# Refining an antibody against a bacterial DUF3253 protein

The target is a bacterial protein containing a DUF3253 domain; the sequence shown may be only one domain of it.

Target: MSKASDAAPDVNIQEREIETRMLELLGQRSPGSSICPSDVARSLASEERAWRALMEPVRSTAESLARRGVVRVTQGTSDVDLSQPVKGPVRIRRGADWPE

The binder is an antibody Fv, starting from: VH: DVQLQESGPSLVKPSQTLSLTCSVTGDSRNIFGWSWIRKFPGNRLEYMGYVDFFGETYYNPSLKSRISITRDTSKNQYYLDLNSVTTEDTATYYCANLLLEYWGQGTLVTVSA VL: DIVLTQSPATLSVTPGNSVSLSCRASQSIGAFLHWYQQKSHESPRLLIKYEDTLESGIPSRFSGSGSGTDFTLSINSVETEDFGMYFCQQSSVSTGTFGGGTKLEIK

Folding the sequences together gives this model.
Amino acid sequence: MSKASDAAPDVNIQEREIETRMLELLGQRSPGSSICPSDVARSLASEERAWRALMEPVRSTAESLARRGVVRVTQGTSDVDLSQPVKGPVRIRRGADWPE
Amino acid sequence: DVQLQESGPSLVKPSQTLSLTCSVTGDSRNIFGWSWIRKFPGNRLEYMGYVDFFGETYYNPSLKSRISITRDTSKNQYYLDLNSVTTEDTATYYCANLLLEYWGQGTLVTVSA
Amino acid sequence: DIVLTQSPATLSVTPGNSVSLSCRASQSIGAFLHWYQQKSHESPRLLIKYEDTLESGIPSRFSGSGSGTDFTLSINSVETEDFGMYFCQQSSVSTGTFGGGTKLEIK
């Protein structure tokens, strides 16, 4: 419902770039498939030091989209909450509110 | 293999609203955000704003009282409205994806009495 | 607001020689700096993304480097098709900003 620039929070275009790339990669896969956070980071930067530095922002973006239902973050068949410490690799999947 | 094409008037009078359409063809299933950029005479580029995958917009503060970016996803079309134009709005207008990887060919809009 | 200052404004070069184009940001933007080429009557073309990552299809004679505020586009052994405008663009904050451009022209 907010339409004015005064109603919009500060926007970090870096976060929008990460979100956009994540959605693109996941949308390129079949609906039941998943990607890992490093797939997103590597799609934004090819040099290892650079894409490793993006891993934390990518995980933060996945958490944000999961809160909105757009994606799910999983280990195996279980959803996990990245706002808490999580051991081991995670997968990013389409959520119930995935844009169709 | 996605193609972007700007369309709209090439001449607009001062105080009118400049309205442009970006039509997207080809495989755009995996593009989730769209931007408008303009190039002034003298080769200065200005990022105008974008609409993201949620339909939320962000506008360059220098334009925020005059600019509107909207979309019709069923037509795969994205729209720019710029109100109350002056001759200083004469520019070539481009649409692009949010990541600025795919660009339309540009359309020159002249604002003149 | 972030200002990107490109220098020089014009750079004249004989084909075969190498050049470096500078882009300086008024504040740190990390690696969120991209380089575009625009030839007459053409749309901008992405060359380098995220400071140093070459876009697919761009010749390897182009390379990028930087340090968060000072960025360089290098062209090794300039070819005649390389003449035109070069712009840097940041995507770290706000709507993103373009630099004022460097014109690369034949000497």

The site covers the target helix bearing Arg16, Glu17 and Leu23, the loop preceding it, the stretch from Ser43 to Pro57, and patches around Arg68 and Pro99. All structures and outcomes here are computed predictions about the interface, not measurements.

Numbering is sequential along each chain. Binder residues are marked heavy-chain or light-chain; unmarked residues are the target's. Each trial modifies the template, the best design so far.

## Trial 1

Heavy-chain Asp52 and Glu56 both form salt bridges with Arg16, the latter also with Arg68, while light-chain Asp52 lies near Glu47. Does changing heavy-chain aspartate 52 to threonine, heavy-chain glutamate 56 to aspartate and light-chain aspartate 52 to serine make a better binder?

Prediction: Yes, a better binder, and it becomes the template. Heavy-chain Asp56 keeps both salt bridges, while heavy-chain Thr52 only grazes Arg16. Light-chain Ser52 hydrogen-bonds to Glu47. Replacing repulsion with a hydrogen bond plausibly helps, though the three changes cannot be separated.

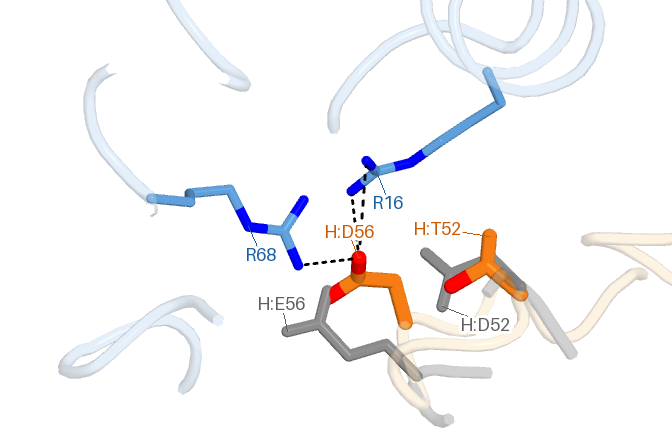
Heavy-chain glutamate 56 to aspartate and aspartate 52 to threonine beside Arg16 and Arg68, with old side chains gray, new ones orange and target residues blue. Throughout, dashed lines are the polar contacts of just the one model drawn; the description keeps to bonds found in a majority of the models.

## Trial 2

Light-chain Gly30 has no steady target contact. Should one worry that changing glycine 30 to asparagine might wreck binding?

Prediction: No, it seems to leave binding alone. The asparagine finds no lasting partner either, and the template stays.

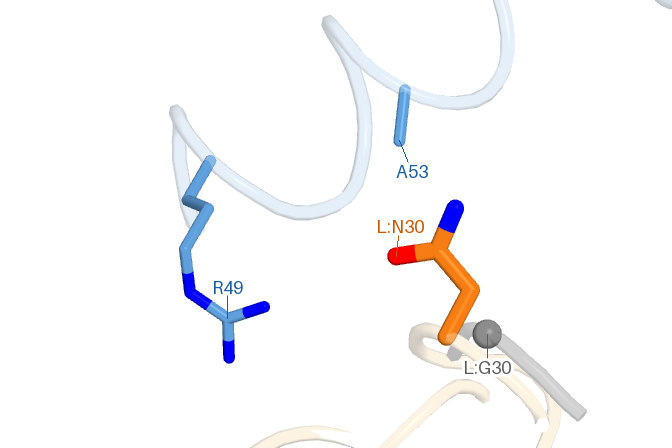
Light-chain glycine 30 to asparagine, with Arg49 and Ala53.

## Trial 3

Heavy-chain Phe32 rests on Leu23 and Glu24, heavy-chain Phe53 on Pro99, and light-chain Ser92 brushes Asn12, Ile13 and Gln14. Is changing heavy-chain phenylalanine 32 to methionine, heavy-chain phenylalanine 53 to leucine and light-chain serine 92 to tyrosine an improvement?

Prediction: No, a step backward. Heavy-chain Met32 trades Glu24 for Thr20, and heavy-chain Leu53 loses Pro99. Light-chain Tyr92 gains a backbone hydrogen bond to Gln14, which may not repay the lost packing.

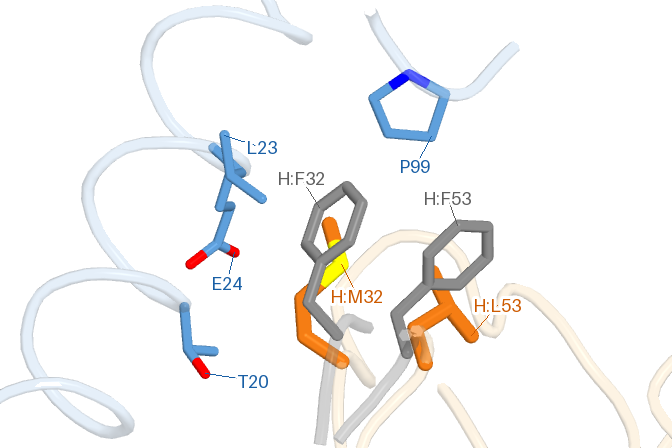
Heavy-chain phenylalanine 32 to methionine and phenylalanine 53 to leucine, with Thr20, Leu23, Glu24 and Pro99.

## Trial 4

Heavy-chain Phe32 touches Leu23 and Glu24, heavy-chain Asp56 pairs with Arg16 and Arg68, and light-chain Phe32 contacts Gln14 and Leu54. Would one anticipate weaker binding from heavy-chain phenylalanine 32 to arginine, heavy-chain aspartate 56 to tyrosine and light-chain phenylalanine 32 to tryptophan?

Prediction: No, comparable binding is anticipated, so the template stands. Heavy-chain Arg32 keeps its packing and adds a backbone hydrogen bond to Glu24. Heavy-chain Tyr56 lies against both arginines, hydrogen-bonding to Arg68, and light-chain Trp32 adds Ile18. These gains may offset the lost salt bridges.

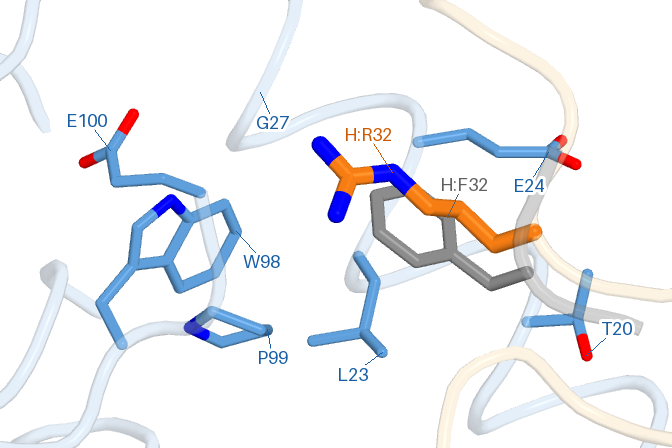
Heavy-chain phenylalanine 32 to arginine, with Thr20, Leu23, Glu24 and Pro99 among the residues drawn.

## Trial 5

Heavy-chain Tyr50 packs against Ile13 and Arg16, light-chain His34 grazes Glu17, and light-chain Ser91 hydrogen-bonds to Glu17 and the Gln14 backbone. True or false: heavy-chain tyrosine 50 to phenylalanine, light-chain histidine 34 to phenylalanine and light-chain serine 91 to alanine together strengthen binding.

Prediction: False; binding gets far weaker, and no reliable bound arrangement emerges. All three changes remove polar groups, two beside Glu17, so that carboxylate may be left short of partners.

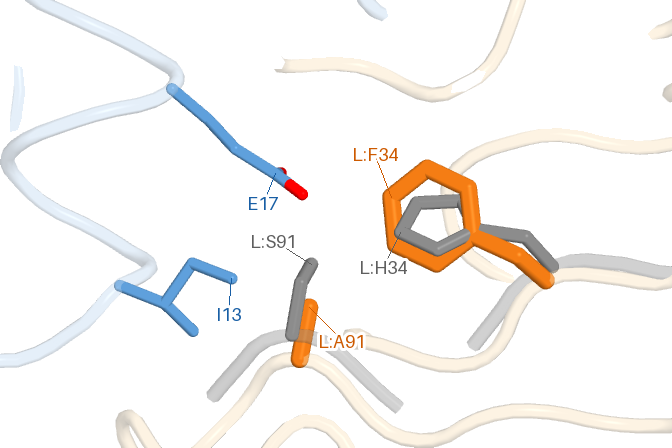
Light-chain serine 91 to alanine and histidine 34 to phenylalanine, laid onto the template's pose, with Ile13 and Glu17.

## Trial 6

Heavy-chain Phe53 sits against Pro99. Is phenylalanine 53 to tryptophan an upgrade or a downgrade?

Prediction: Neither; a sideways move, not carried forward. The larger ring still meets only Pro99, so its extra surface apparently goes unused.

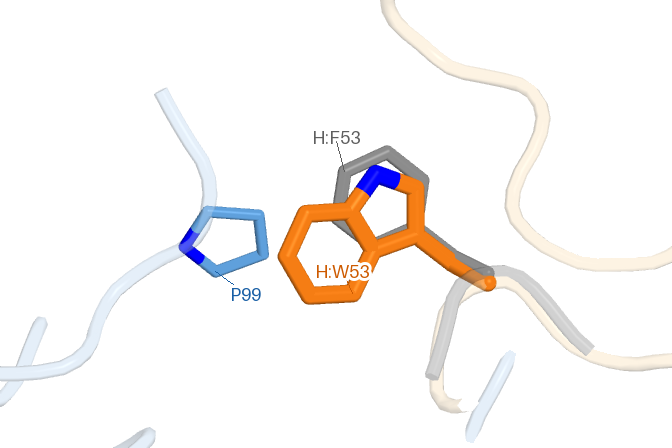
Heavy-chain phenylalanine 53 to tryptophan, with Pro99.

## Trial 7

Heavy-chain Leu98 contacts Arg16 and Glu17. Light-chain Tyr50 hydrogen-bonds to Glu17 and rests on Leu44 and Ala45, while light-chain Val93 skims Asn12 and Ile13. Do heavy-chain leucine 98 to threonine, light-chain tyrosine 50 to methionine and light-chain valine 93 to leucine give a better binder?

Prediction: No, a much poorer one, which cannot be placed confidently on the target. Methionine lacks the hydroxyl that serves Glu17, and threonine offers less packing surface than leucine; either could contribute.

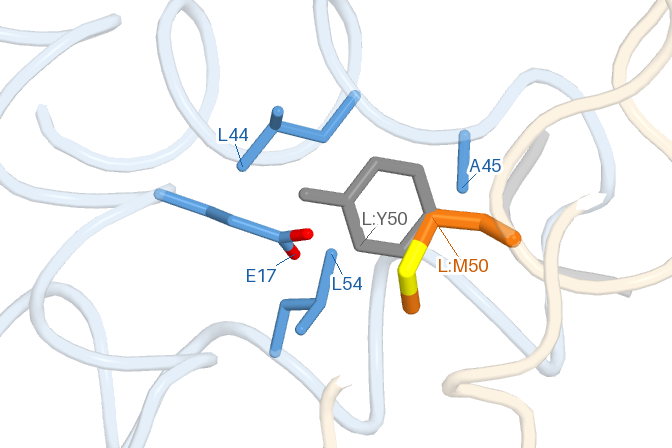
Light-chain tyrosine 50 to methionine, with Glu17, Leu44, Ala45 and Leu54.

## Trial 8

Heavy-chain Asp56 pairs with Arg16 and Arg68, light-chain Tyr50 bonds to Glu17, and light-chain Ser92 brushes Asn12 through Gln14. Is there cause for concern in heavy-chain aspartate 56 to glutamate, light-chain tyrosine 50 to histidine and light-chain serine 92 to glutamate?

Prediction: Yes, binding is predicted to worsen. Light-chain His50 bonds to the Leu44 backbone instead of Glu17, heavy-chain Glu56 loses Arg68, and light-chain Glu92 makes only glancing contact. The two lost polar links are likely contributors.

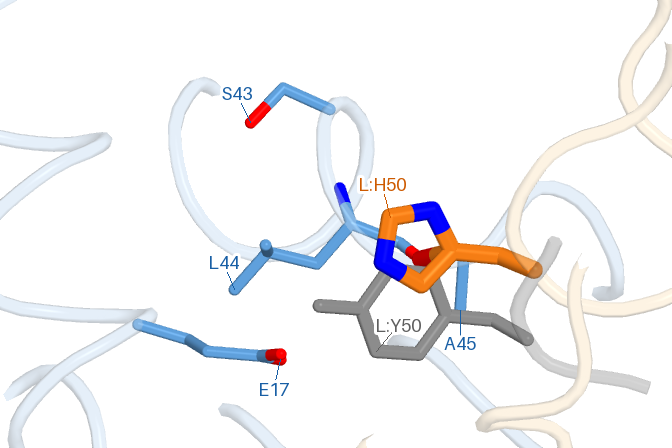
Light-chain tyrosine 50 to histidine, with Glu17, Ser43, Leu44 and Ala45.

## Trial 9

Light-chain Ala31 makes no persistent target contact. Is alanine 31 to valine an improvement over the template?

Prediction: Yes, a large improvement, and this becomes the template. The valine packs against Ala50, Ala53 and Leu54. Its two extra methyl groups appear to cover a hydrophobic patch that alanine cannot reach.

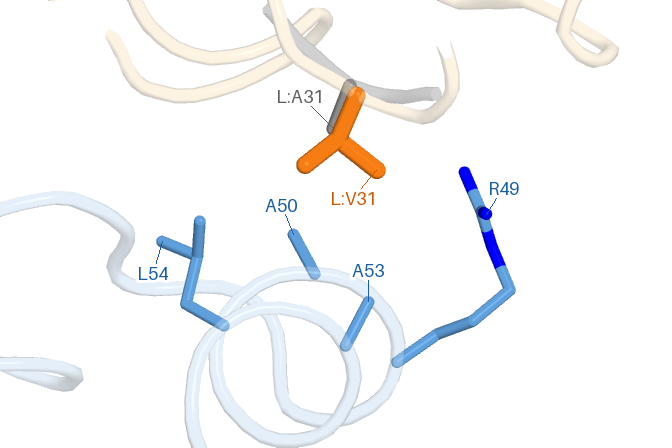
Light-chain alanine 31 to valine, with Arg49, Ala50, Ala53 and Leu54.

## Trial 10

Heavy-chain Phe53 touches Pro99. Light-chain Tyr50 bonds to Glu17 and now contacts Leu44 and Leu54, and light-chain Ser92 hydrogen-bonds to Gln14. Would one expect weaker binding from heavy-chain phenylalanine 53 to tyrosine, light-chain tyrosine 50 to histidine and light-chain serine 92 to asparagine?

Prediction: Yes, weaker binding is expected. Heavy-chain Tyr53 and light-chain Asn92 preserve their contacts, but light-chain His50 loses Glu17 and Leu54, again bonding to the Leu44 backbone. That makes the shorter histidine the leading suspect.

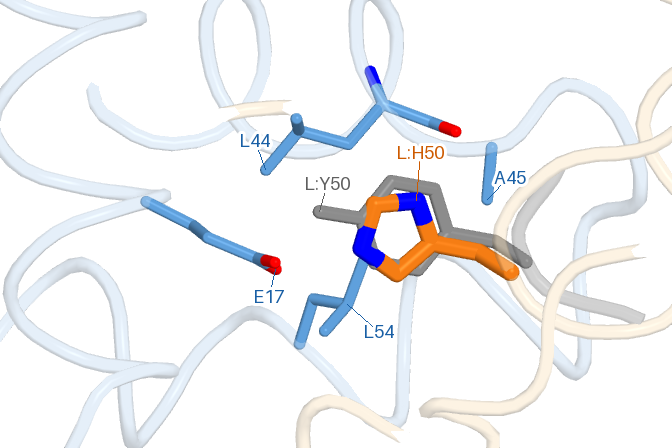
Light-chain tyrosine 50 to histidine, with Glu17, Leu44, Ala45 and Leu54.

## Trial 11

Heavy-chain Phe32 now spans Thr20, Leu23 and Glu24. True or false: phenylalanine 32 to leucine strengthens binding.

Prediction: False; binding is essentially unchanged, and the template stays. The leucine retains only Glu24, and the contacts do not explain why that costs so little.

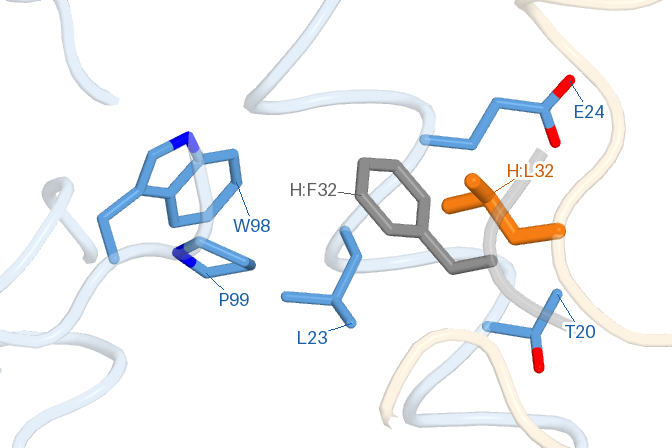
Heavy-chain phenylalanine 32 to leucine, with Thr20, Leu23, Glu24, Trp98 and Pro99.

## Trial 12

Heavy-chain Asn30 leans on Glu24. Is asparagine 30 to glycine an upgrade or a downgrade?

Prediction: Neither, so the template is kept. Glycine scarcely reaches Thr20 and Glu24, and heavy-chain Phe32 also loses Glu24, suggesting that packing on this glutamate contributes little here.

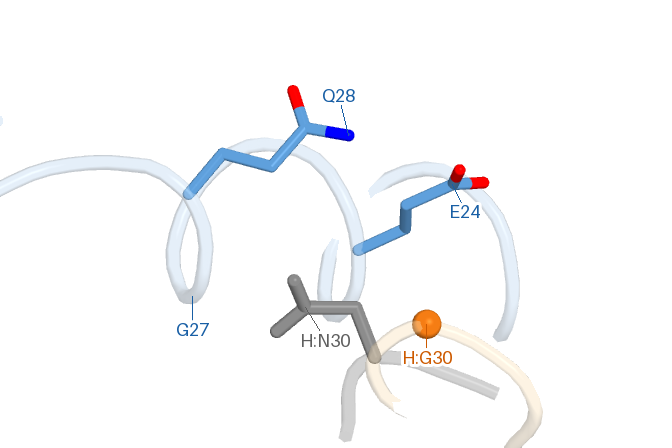
Heavy-chain asparagine 30 to glycine, with Glu24, Gly27 and Gln28.

## Trial 13

Heavy-chain Phe53 contacts Pro99, while light-chain Gly30 and Leu33 have no steady target partners. Do heavy-chain phenylalanine 53 to leucine, light-chain glycine 30 to asparagine and light-chain leucine 33 to phenylalanine make a better binder?

Prediction: Yes, the better binder, and the new template. Heavy-chain Leu53 keeps Pro99, light-chain Asn30 grazes Ala53, and light-chain Phe33 has no steady contact. Elsewhere, light-chain Ser94 gains hydrogen bonds to the Asp10 backbone and light-chain Ser91 packs against Ile13, although heavy-chain Asp56 loses Arg16. The benefit may come indirectly from loop repositioning, and no single change can claim it.

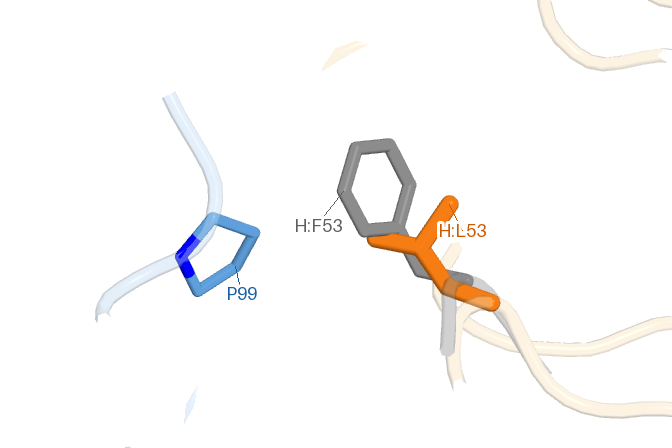
Heavy-chain phenylalanine 53 to leucine, with Pro99.

## Trial 14

Heavy-chain Phe32 still covers Thr20, Leu23 and Glu24. Should one worry about phenylalanine 32 to leucine in this template?

Prediction: Yes, binding is predicted to worsen. The leucine keeps Thr20 and Leu23 but loses Glu24, and light-chain contacts with Ile13 and Gln14 shift. The same change is neutral in trial 11, so its cost seems to depend on the surrounding design.

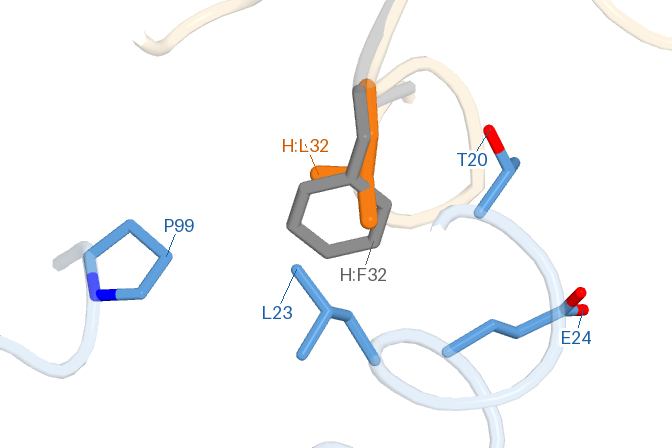
Heavy-chain phenylalanine 32 to leucine, with Thr20, Leu23, Glu24 and Pro99.

## Trial 15

Light-chain Ser94 hydrogen-bonds to Asp10 and to the backbones of Asp10, Asn12 and Ile13. Is serine 94 to leucine an improvement?

Prediction: No, a step backward. The leucine merely brushes Ile13, and the whole network disappears. A small hydroxyl side chain probably nestles against this exposed backbone as a bulky nonpolar one cannot.

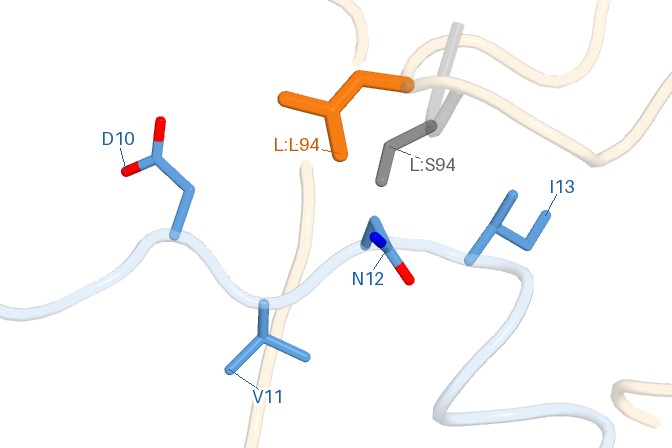
Light-chain serine 94 to leucine, with Asp10, Val11, Asn12 and Ile13.

## Trial 16

Heavy-chain Phe32 contacts Thr20, Leu23 and Glu24. Light-chain Val31 covers Ala50, Ala53 and Leu54, and light-chain Glu51 forms a salt bridge with Arg49. Would one anticipate weaker binding from heavy-chain phenylalanine 32 to tyrosine, light-chain valine 31 to isoleucine and light-chain glutamate 51 to isoleucine?

Prediction: Yes, weaker binding is anticipated. Heavy-chain Tyr32 keeps its contacts, but light-chain Ile31 loses Ala50 and light-chain Ile51 finds no steady partner. The missing salt bridge and a poorer hydrophobic fit may both matter.

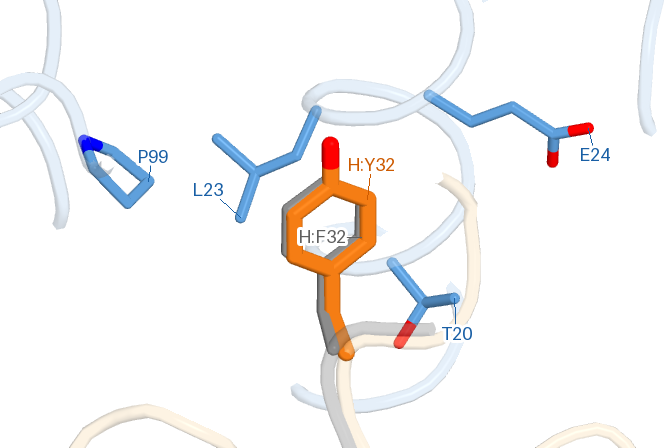
Heavy-chain phenylalanine 32 to tyrosine, with Thr20, Leu23, Glu24 and Pro99.

## Trial 17

Light-chain Phe32 packs against Gln14, Ile18, Leu54 and Pro57. True or false: phenylalanine 32 to valine strengthens binding.

Prediction: False; binding gets much weaker. The valine reaches only Gln14. A large ring seems necessary to span this largely hydrophobic surface, consistent with the tolerated tryptophan in trial 4.

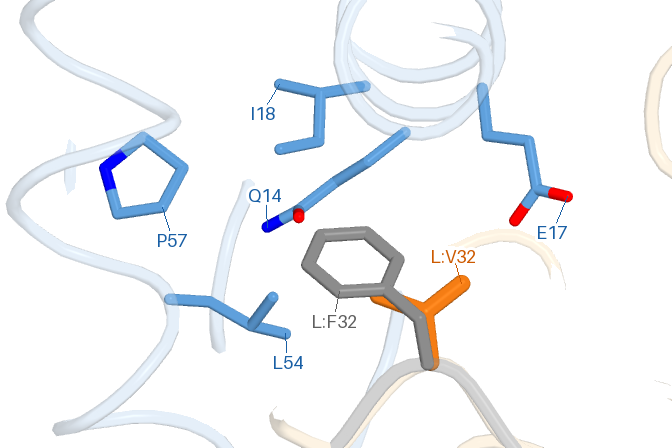
Light-chain phenylalanine 32 to valine, with Gln14, Glu17, Ile18, Leu54 and Pro57.

## Trial 18

Heavy-chain Tyr50 rests on Ile13 and Arg16. Light-chain Tyr50 bonds to Glu17 and contacts Leu44 and Leu54, while light-chain Thr53 touches Ala45 and bonds to the Ser46 backbone. Is the combination of heavy-chain tyrosine 50 to tryptophan, light-chain tyrosine 50 to valine and light-chain threonine 53 to phenylalanine an upgrade or a downgrade?

Prediction: A large downgrade. Heavy-chain Trp50 keeps its contacts and light-chain Phe53 spreads across Ser43 through Ser46, but the hydrogen bonds from the two replaced light-chain residues vanish, and light-chain Val50 misses Leu54. The added packing apparently cannot compensate.

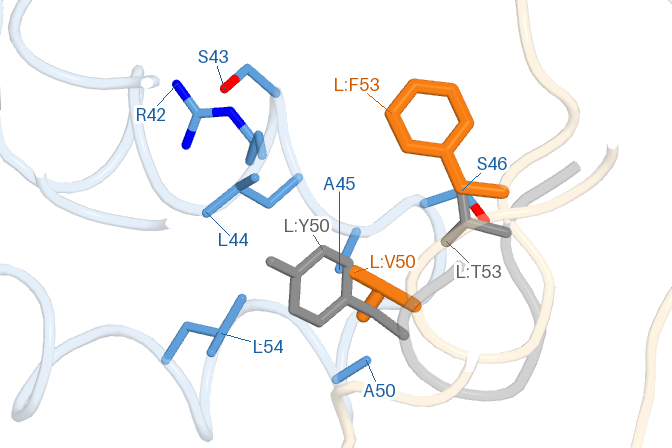
Light-chain threonine 53 to phenylalanine and tyrosine 50 to valine, with Arg42 through Ser46, Ala50 and Leu54.

## The resulting design

The best design comes from trial 13 and carries the changes of trials 1, 9 and 13. It is predicted to bind far better than the start, with a confidently modelled interface.

Final sequence: VH: DVQLQESGPSLVKPSQTLSLTCSVTGDSRNIFGWSWIRKFPGNRLEYMGYVTLFGDTYYNPSLKSRISITRDTSKNQYYLDLNSVTTEDTATYYCANLLLEYWGQGTLVTVSA VL: DIVLTQSPATLSVTPGNSVSLSCRASQSINVFFHWYQQKSHESPRLLIKYESTLESGIPSRFSGSGSGTDFTLSINSVETEDFGMYFCQQSSVSTGTFGGGTKLEIK

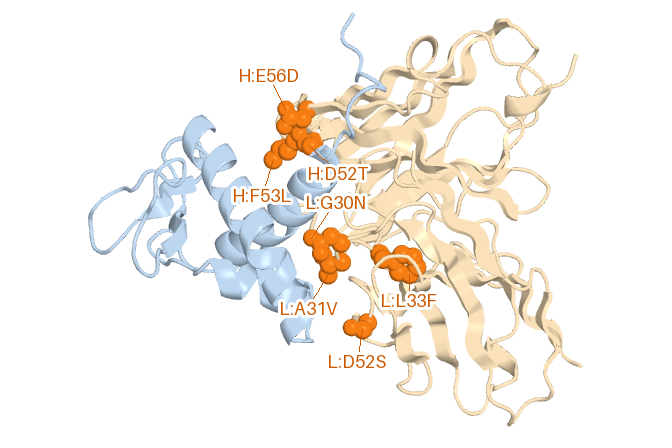
The final complex, with the target pale blue, the binder pale orange and side chains that differ from the start as orange spheres.

## What this target wants

The predictions favor hydrophobic coverage around Leu54: a compact valine at light-chain 31 for Ala50, Ala53 and Leu54, and a large aromatic at light-chain 32 reaching Ile18 and Pro57. Single changes support both.

They also favor hydroxyl groups at the polar sites. Light-chain Ser94 holds the backbone around Asp10, and light-chain Tyr50 and Ser91 serve Glu17. Every variant replacing either of those last two fares worse, though always alongside other changes. The favored design also places neutral light-chain Ser52 beside Glu47, and acids at light-chain 51, heavy-chain 56 and heavy-chain 101 opposite Arg49, Arg68 and Arg21, respectively.

Heavy-chain Tyr50 and Phe54 supply aromatic packing on Ile13 and Leu23, and phenylalanine is the safer choice at heavy-chain 32. Heavy-chain positions 30 and 53 appear more forgiving.

The predictions argue against shrinking light-chain Phe32, trading hydroxyls for nonpolar groups near Asp10 or Glu17, and setting an acid beside Glu47.